# Tuning a minibinder against nuclear receptor 2C2-associated protein

The starting design is a 94-residue minibinder that rests two strands, several loops and part of a helix against a surface made mostly of loops. Its target is nuclear receptor 2C2-associated protein-like isoform X1, from Thoracicalcarea. All structures and changes in binding described here are predictions, not measurements.

Target sequence: MVISILPDARITVSSVLNRDVKQFGSKYLTDGDEETCWNSHQGSPQYICARLAAPRRPTELQLQFQGGFAGGDCWLEAGDAPDQLRRLHAFYPENVNRLQTFPVDCPEPVTHVKVVFNTSTDFFGRVVVYKFDLLADESPKTAADDPAT

Starting design: GLIPVQVDIYPEDAPGPPRRPLITYNLAYDPETGELRRVGPPSVIDPENLPIPEGLEAEAIRIAREAIAALGPDASPEELARLQVIPVRYLINQ

A model of the two together, with the target as the first chain:
Amino acid sequence: MVISILPDARITVSSVLNRDVKQFGSKYLTDGDEETCWNSHQGSPQYICARLAAPRRPTELQLQFQGGFAGGDCWLEAGDAPDQLRRLHAFYPENVNRLQTFPVDCPEPVTHVKVVFNTSTDFFGRVVVYKFDLLADESPKTAADDPAT
Amino acid sequence: GLIPVQVDIYPEDAPGPPRRPLITYNLAYDPETGELRRVGPPSVIDPENLPIPEGLEAEAIRIAREAIAALGPDASPEELARLQVIPVRYLINQ
């Protein structure tokens, strides 16, 4: 059974279209409203960074793009600090509107995950994302023996 | 260089501020030549159940040209950036 690891996470993004955080900001990636989105500024690459509330081992990535504005040449990075990220592996979105799920191979718990859209299907390099989620097993191997301090 | 011009199509009766568009036209404007052209296929939220109305692309281009013309020949980069998201309410009935 997999559960979202993004509750209480801090989400940041590479850029926001016209710097209009109220309409297109990162908060819309996880708000559960399929009518709201993060819309990046032009240029490549674009990315999403998640600072997790606790060390976790993600196993799934979910993304819902707007068709025409999907990421290309994508990969995941993870680590224990924003300046200590290491590349995990590539993933390959389709240029479609439906929710897409990608396996994540993260061998150890991490506190930071970065989703890199190195290119875009948009001529100007923009991405539009309605939903972003990271999921992990509900397994106790990340929490059972380490009570909160 | 080229300026992105995005025309987002919403249902005519959509409440409040624009949200997720039904159809998006992604255009490129060349201020040196005045050329405005589509850069890829339009995005359609539900392509199986929402066919693109005939004439909608021509209307989207017309509206984009009006927005460009309203800025005038000396528009600043900030004014040109307002072209990146142009909301349009359109009656879509098939």

The binder's Leu2, Pro4, Ala28 and Val39 gather around the target's Phe123 and Phe124, while its second strand lies against target Phe69. Binder loops reach the target's Glu35, Gly67 and Asn97, and the second helix meets target Leu17. This design is the first lead, and each step mutates whichever design leads at the time.

## Step 1: Asn26 to Gln

Asn26, on the binder's second strand, rests against the target's Phe69 and hydrogen bonds to its Asp122 and Arg126. The calculation is indifferent to Gln, so the current lead stays. The longer amide keeps the Phe69 contact and loses both hydrogen bonds, suggesting that they add little.

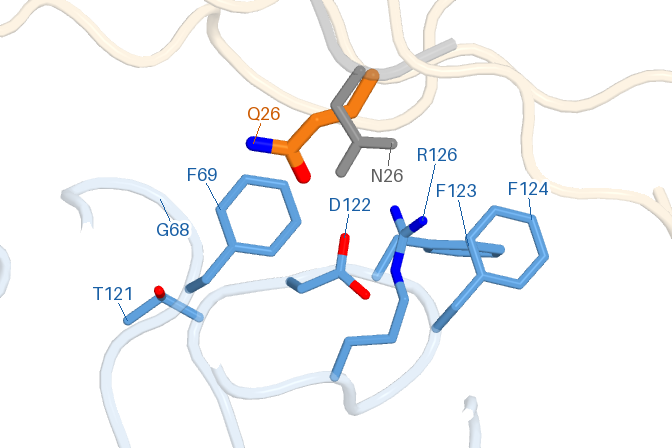
Asn26 to Gln, with the old side chain gray, the new one orange, and target residues including Phe69, Asp122 and Arg126 blue. Here and below, any dashes link polar atoms that lie close in one sampled model; the description keeps to bonds found in a majority of the models.

## Step 2: Gln84 to Glu

In the binder's second helix, Gln84 leans on target Leu17. Glu is disfavored by the calculation, and Gln stays. The variant cannot be placed reliably on the target, so there are no contacts to explain the result.

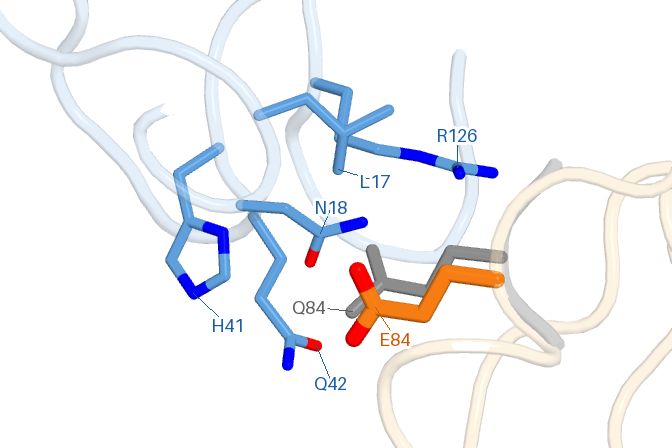
Gln84 to Glu, near target Leu17, Asn18 and Arg126.

## Step 3: Asn26 to Arg

Arg replaces the binder's Asn26, which contacts target Phe69, Asp122 and Arg126. The calculation favors this mutation, making the variant the current lead.

Arg26 lies against the target's Gly68 and Phe69, hydrogen bonds to the Gly68 backbone and forms a salt bridge with Asp122. Its reach and positive charge probably suit this site, enough to outweigh a lost hydrogen bond between binder Arg20 and target Asn97.

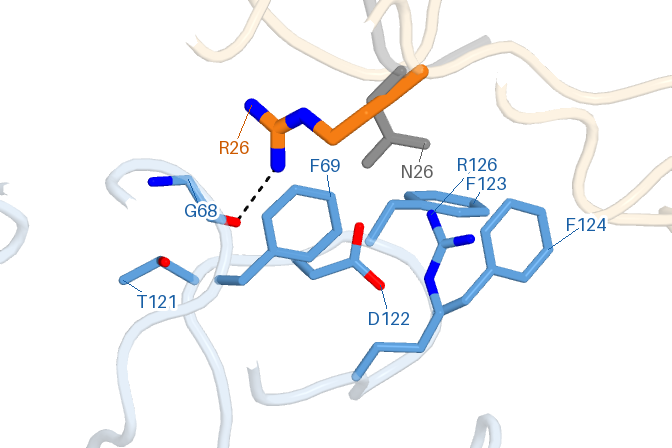
Asn26 to Arg, beside target Gly68, Phe69 and Asp122.

## Step 4: Arg20 to Asn

The binder's loop residue Arg20 lies against target Glu35 and Tyr130, and shares a backbone hydrogen bond with Glu35. Asn is strongly disfavored, so Arg remains. No dependable bound structure emerges, though a short, neutral side chain may be a poor substitute for a long, positive one beside a glutamate.

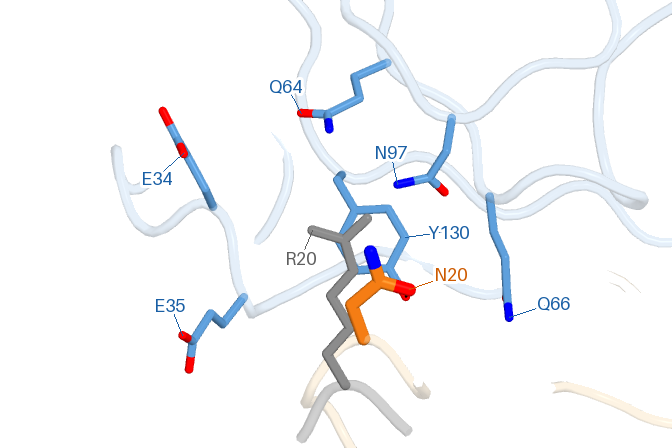
Arg20 to Asn, with target Glu35, Asn97 and Tyr130.

## Step 5: Gln6 to Thr, Pro51 to Glu and Val85 to Asn

Gln6, on the binder's first strand, hydrogen bonds to target Arg126. In the binder's loops, Pro51 makes no lasting contact and Val85 touches target Leu17 and Phe24. The trio is favored by the calculation, and all three join the current lead.

Thr6 keeps the Arg126 bond, Glu51 finds no steady partner, and Asn85 retains only Phe24. Binder Ala81 now meets target Asn18, and binder Gln84 settles against Arg126 with a backbone hydrogen bond. A better seated helix may explain the gain, but no single mutation can take the credit.

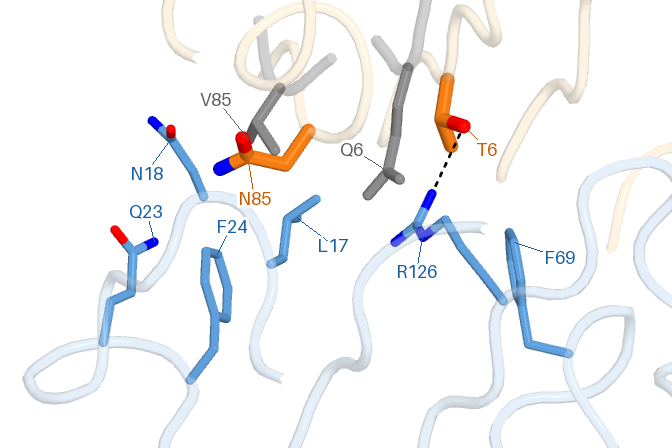
Val85 to Asn and Gln6 to Thr, with target Leu17, Phe24 and Arg126.

## Step 6: Arg26 to Asn

In the current lead, Arg26 contacts target Gly68 and Phe69 and bonds to the Gly68 backbone, though its salt bridge no longer appears. Returning to Asn is strongly disfavored, and Arg stays. Asn26 touches only Phe69, and binder Gln84 loses its backbone bond to target Arg126. Reaching Gly68 seems to be an important part of what Arg offers.

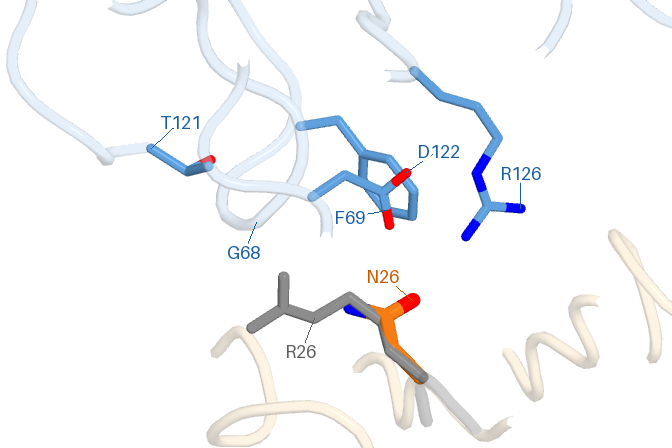
Arg26 to Asn, beside target Gly68 and Phe69.

## Step 7: Thr6 to Glu

The binder's Thr6 hydrogen bonds to target Arg126. The calculation disfavors Glu here, leaving Thr in place. Glu6 makes a salt bridge with Arg126 and touches target Phe69, but it also sits close to the target's negative Asp122. That repulsion, along with the loss of binder Gln84's backbone bond to Arg126, may outweigh the new attraction.

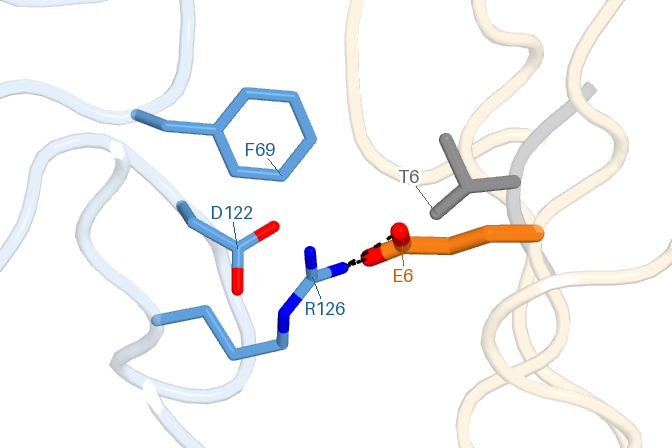
Thr6 to Glu, among target Phe69, Asp122 and Arg126.

## Step 8: Ile45 to Arg

Ile45, in a binder loop, only grazes target Asn97. Arg is strongly favored by the calculation and enters the current lead. It forms a salt bridge with target Glu35, and its backbone hydrogen bonds to Asn97. The likely benefit is that an underused hydrophobic position now supplies a charge that complements its neighbor.

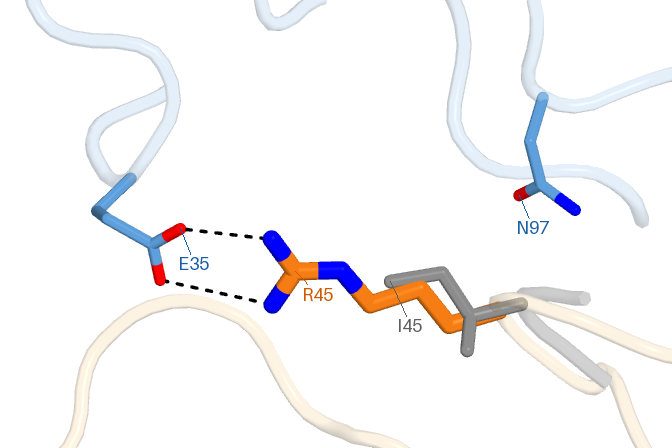
Ile45 to Arg, with target Glu35 and Asn97.

## Step 9: Gln84 to Tyr

Binder Gln84 now rests on target Leu17 and Arg126, bonding to the latter through both backbone and side chain. Tyr is disfavored, so the current lead keeps Gln.

Tyr84 preserves the packing and backbone bond and adds a hydrogen bond to target Asp122. Binder Arg26 and Ala81 also gain bonds, to target Thr121 and Asn18 respectively. However, Arg126 loses its bonds to the side chains at binder positions 6 and 84, which may matter more.

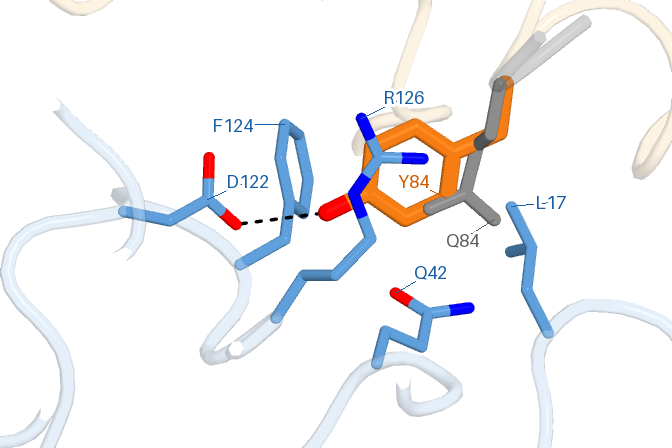
Gln84 to Tyr, near target Leu17, Asp122 and Arg126.

## Step 10: Leu2 to Ile, Pro4 to Val and Arg19 to His

The binder's Leu2 covers target Phe123 and Phe124, its Pro4 meets target Gln42 and Phe124, and its Arg19 lies against target Glu35. The calculation strongly disfavors the combination, and none of it is kept. The bound arrangement is too uncertain to interpret, and the cost cannot be assigned to any one mutation.

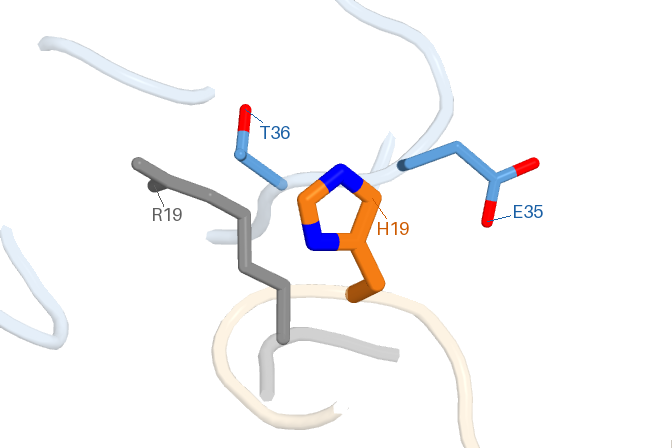
Arg19 to His, beside target Glu35 and Thr36.

## Step 11: Leu2 to His

Here the binder's Leu2, the loop residue spanning target Phe123 and Phe124, changes alone. His is disfavored by the calculation, and Leu stays. His2 touches only Phe124, so a flat, more polar ring probably covers the aromatic pair less well than leucine does.

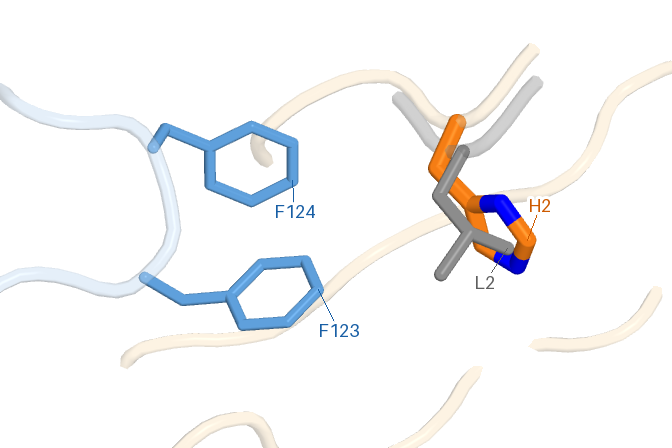
Leu2 to His, with target Phe123 and Phe124.

## Step 12: Ile3 to Leu

Ile3, on the binder's first strand, just brushes target Phe124. Leu is neither favored nor disfavored, and the current lead is unchanged. Its contact is equally faint, which probably explains why swapping similar hydrophobic residues matters so little.

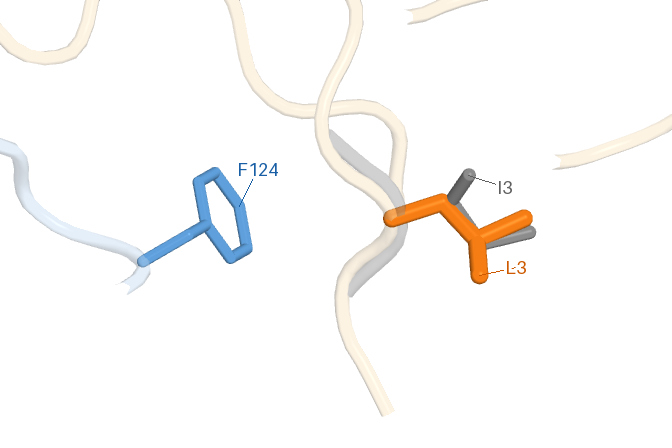
Ile3 to Leu, near target Phe124.

## Step 13: Arg26 to Ile

A branched hydrophobic residue replaces binder Arg26, which lies along target Gly68 and Phe69 and bonds to the Gly68 backbone. The calculation disfavors it, so Arg remains.

Ile26 keeps only Phe69. Binder Arg45 also loses its backbone bond to target Asn97, and binder Gln84 its packing and backbone bond with target Arg126. Hydrophobic contact alone apparently cannot replace a long hydrogen bond donor.

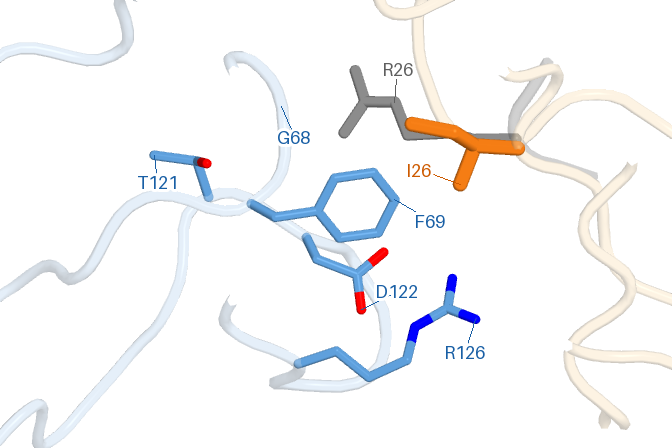
Arg26 to Ile, beside target Gly68, Phe69 and Asp122.

## Step 14: Arg19 to Tyr, Ser43 to His and Gln84 to Trp

On the binder, Arg19 touches target Glu35, Ser43 bonds to the backbone of target Gly67, and Gln84 engages target Leu17 and Arg126. This set is strongly disfavored and is dropped.

New contacts do form: Tyr19 adds target Thr36, His43 bonds to the backbones of target Gly67 and Gly68, and binder Pro17 and Pro18 join the interface. But Trp84 trades Arg126 for target His41 and Gln42, while binder Pro4 loses Gln42. The bulky rings may shift the fit, though their separate effects are unknown.

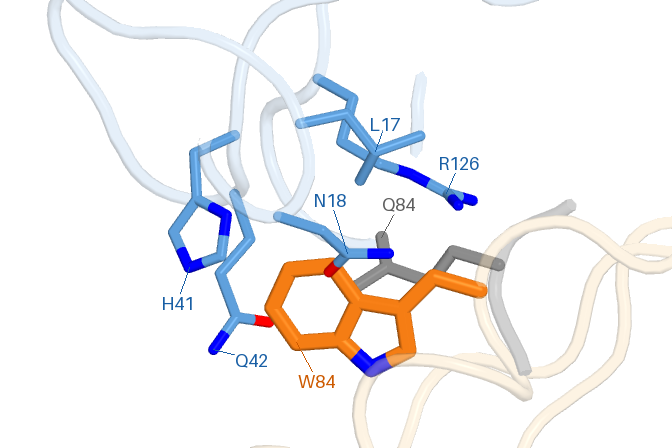
Gln84 to Trp, among target Leu17, His41, Gln42 and Arg126.

## Step 15: Arg20 to Ile, Ala28 to Ser and Glu78 to Lys

Binder Arg20 contacts target Glu35 and Tyr130, Ala28 on the second strand meets target Phe124, and Glu78 on the second helix skims target Asn18. Together the mutations are strongly disfavored by the calculation, and the current lead stands.

Ile20 keeps Tyr130 but loses Glu35, Ser28 still meets Phe124, and Lys78 rests on Asn18. A cost for removing Arg20 would agree with step 4, but the other mutations may contribute.

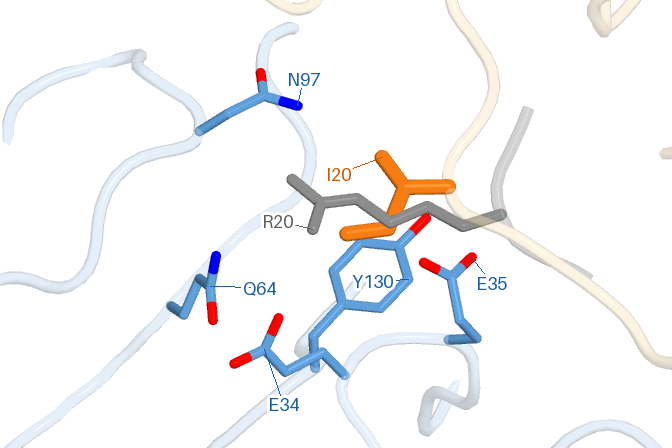
Arg20 to Ile, with target Glu35 and Tyr130.

## Step 16: Ser43 to Met

From a binder loop, Ser43 hydrogen bonds to the backbone of target Gly67. The calculation disfavors Met, and Ser stays.

Met43 lies against target Gly67 and Gly68 without that bond. Contacts appear elsewhere, including binder Pro21 with target Gln66, but binder Val44 and Arg45 both lose their backbone bonds to target Asn97. The larger side chain probably nudges this loop out of position.

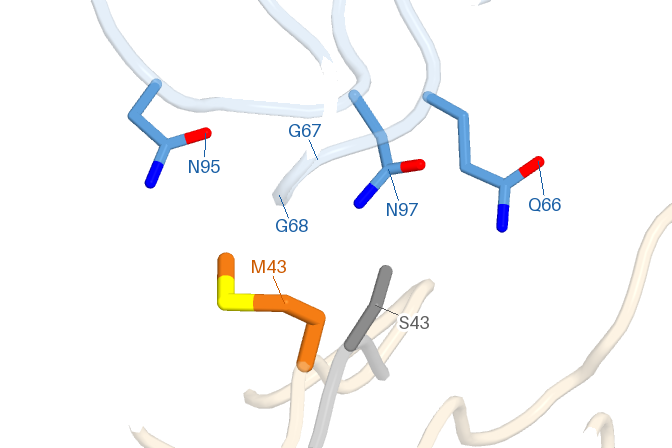
Ser43 to Met, near target Gly67, Gly68 and Asn97.

## Step 17: Thr6 to Trp, Arg26 to Tyr and Arg45 to Leu

The binder's Thr6 bonds to target Arg126, its Arg26 to the backbone of target Gly68, and its Arg45 to target Glu35 and Asn97. Replacing all three is strongly disfavored, so they stay. The model gives no trustworthy placement for this variant. Losing several polar anchors at once is a plausible cause, but their shares cannot be separated.

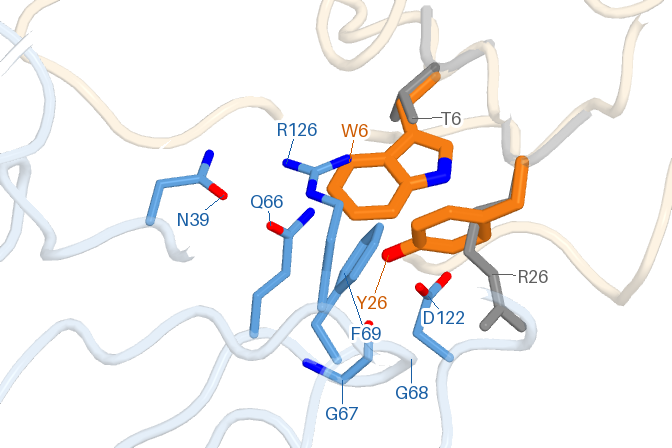
Arg26 to Tyr and Thr6 to Trp, laid onto the earlier design's pose, with target Gly68, Phe69, Asp122 and Arg126.

## What this target wants from a binder

The best design overall is the lead from step 8, which the calculation strongly favors over the start and models with a confident interface. It carries Gln6 to Thr, Asn26 to Arg, Ile45 to Arg, Pro51 to Glu and Val85 to Asn.

Final design: GLIPVTVDIYPEDAPGPPRRPLITYRLAYDPETGELRRVGPPSVRDPENLEIPEGLEAEAIRIAREAIAALGPDASPEELARLQNIPVRYLINQ

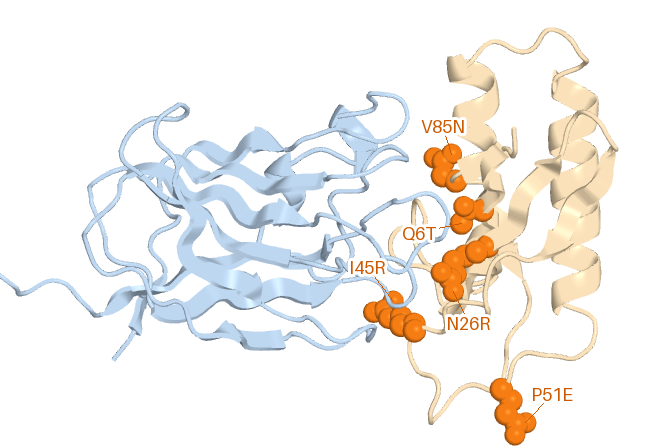
The whole final complex, with the target pale blue, the binder pale orange and the side chains that differ from the start as orange spheres.

The predictions most clearly favor arginine at three binder positions. At 20 and 45 it meets the target's Glu35, and at 26 it lies on target Phe69 while reaching the Gly68 backbone. They also favor hydrophobic Leu at binder position 2, covering target Phe123 and Phe124. The binder's Pro4, Ala28 and Val39 share that patch, though none is tested alone.

Elsewhere, the preference is for modest, neutral polar side chains: binder Thr6 and Gln84 around target Arg126, and binder Ser43 against the backbone of target Gly67.

On the binder, the predictions argue against Glu at 6 or 84, bulky replacements at 43 or 84, His at 2, and shorter, uncharged residues at 20 or 26. Extra contacts tend not to improve predicted binding when they come at the expense of the current hydrogen bonds to the target's Arg126 and Asn97.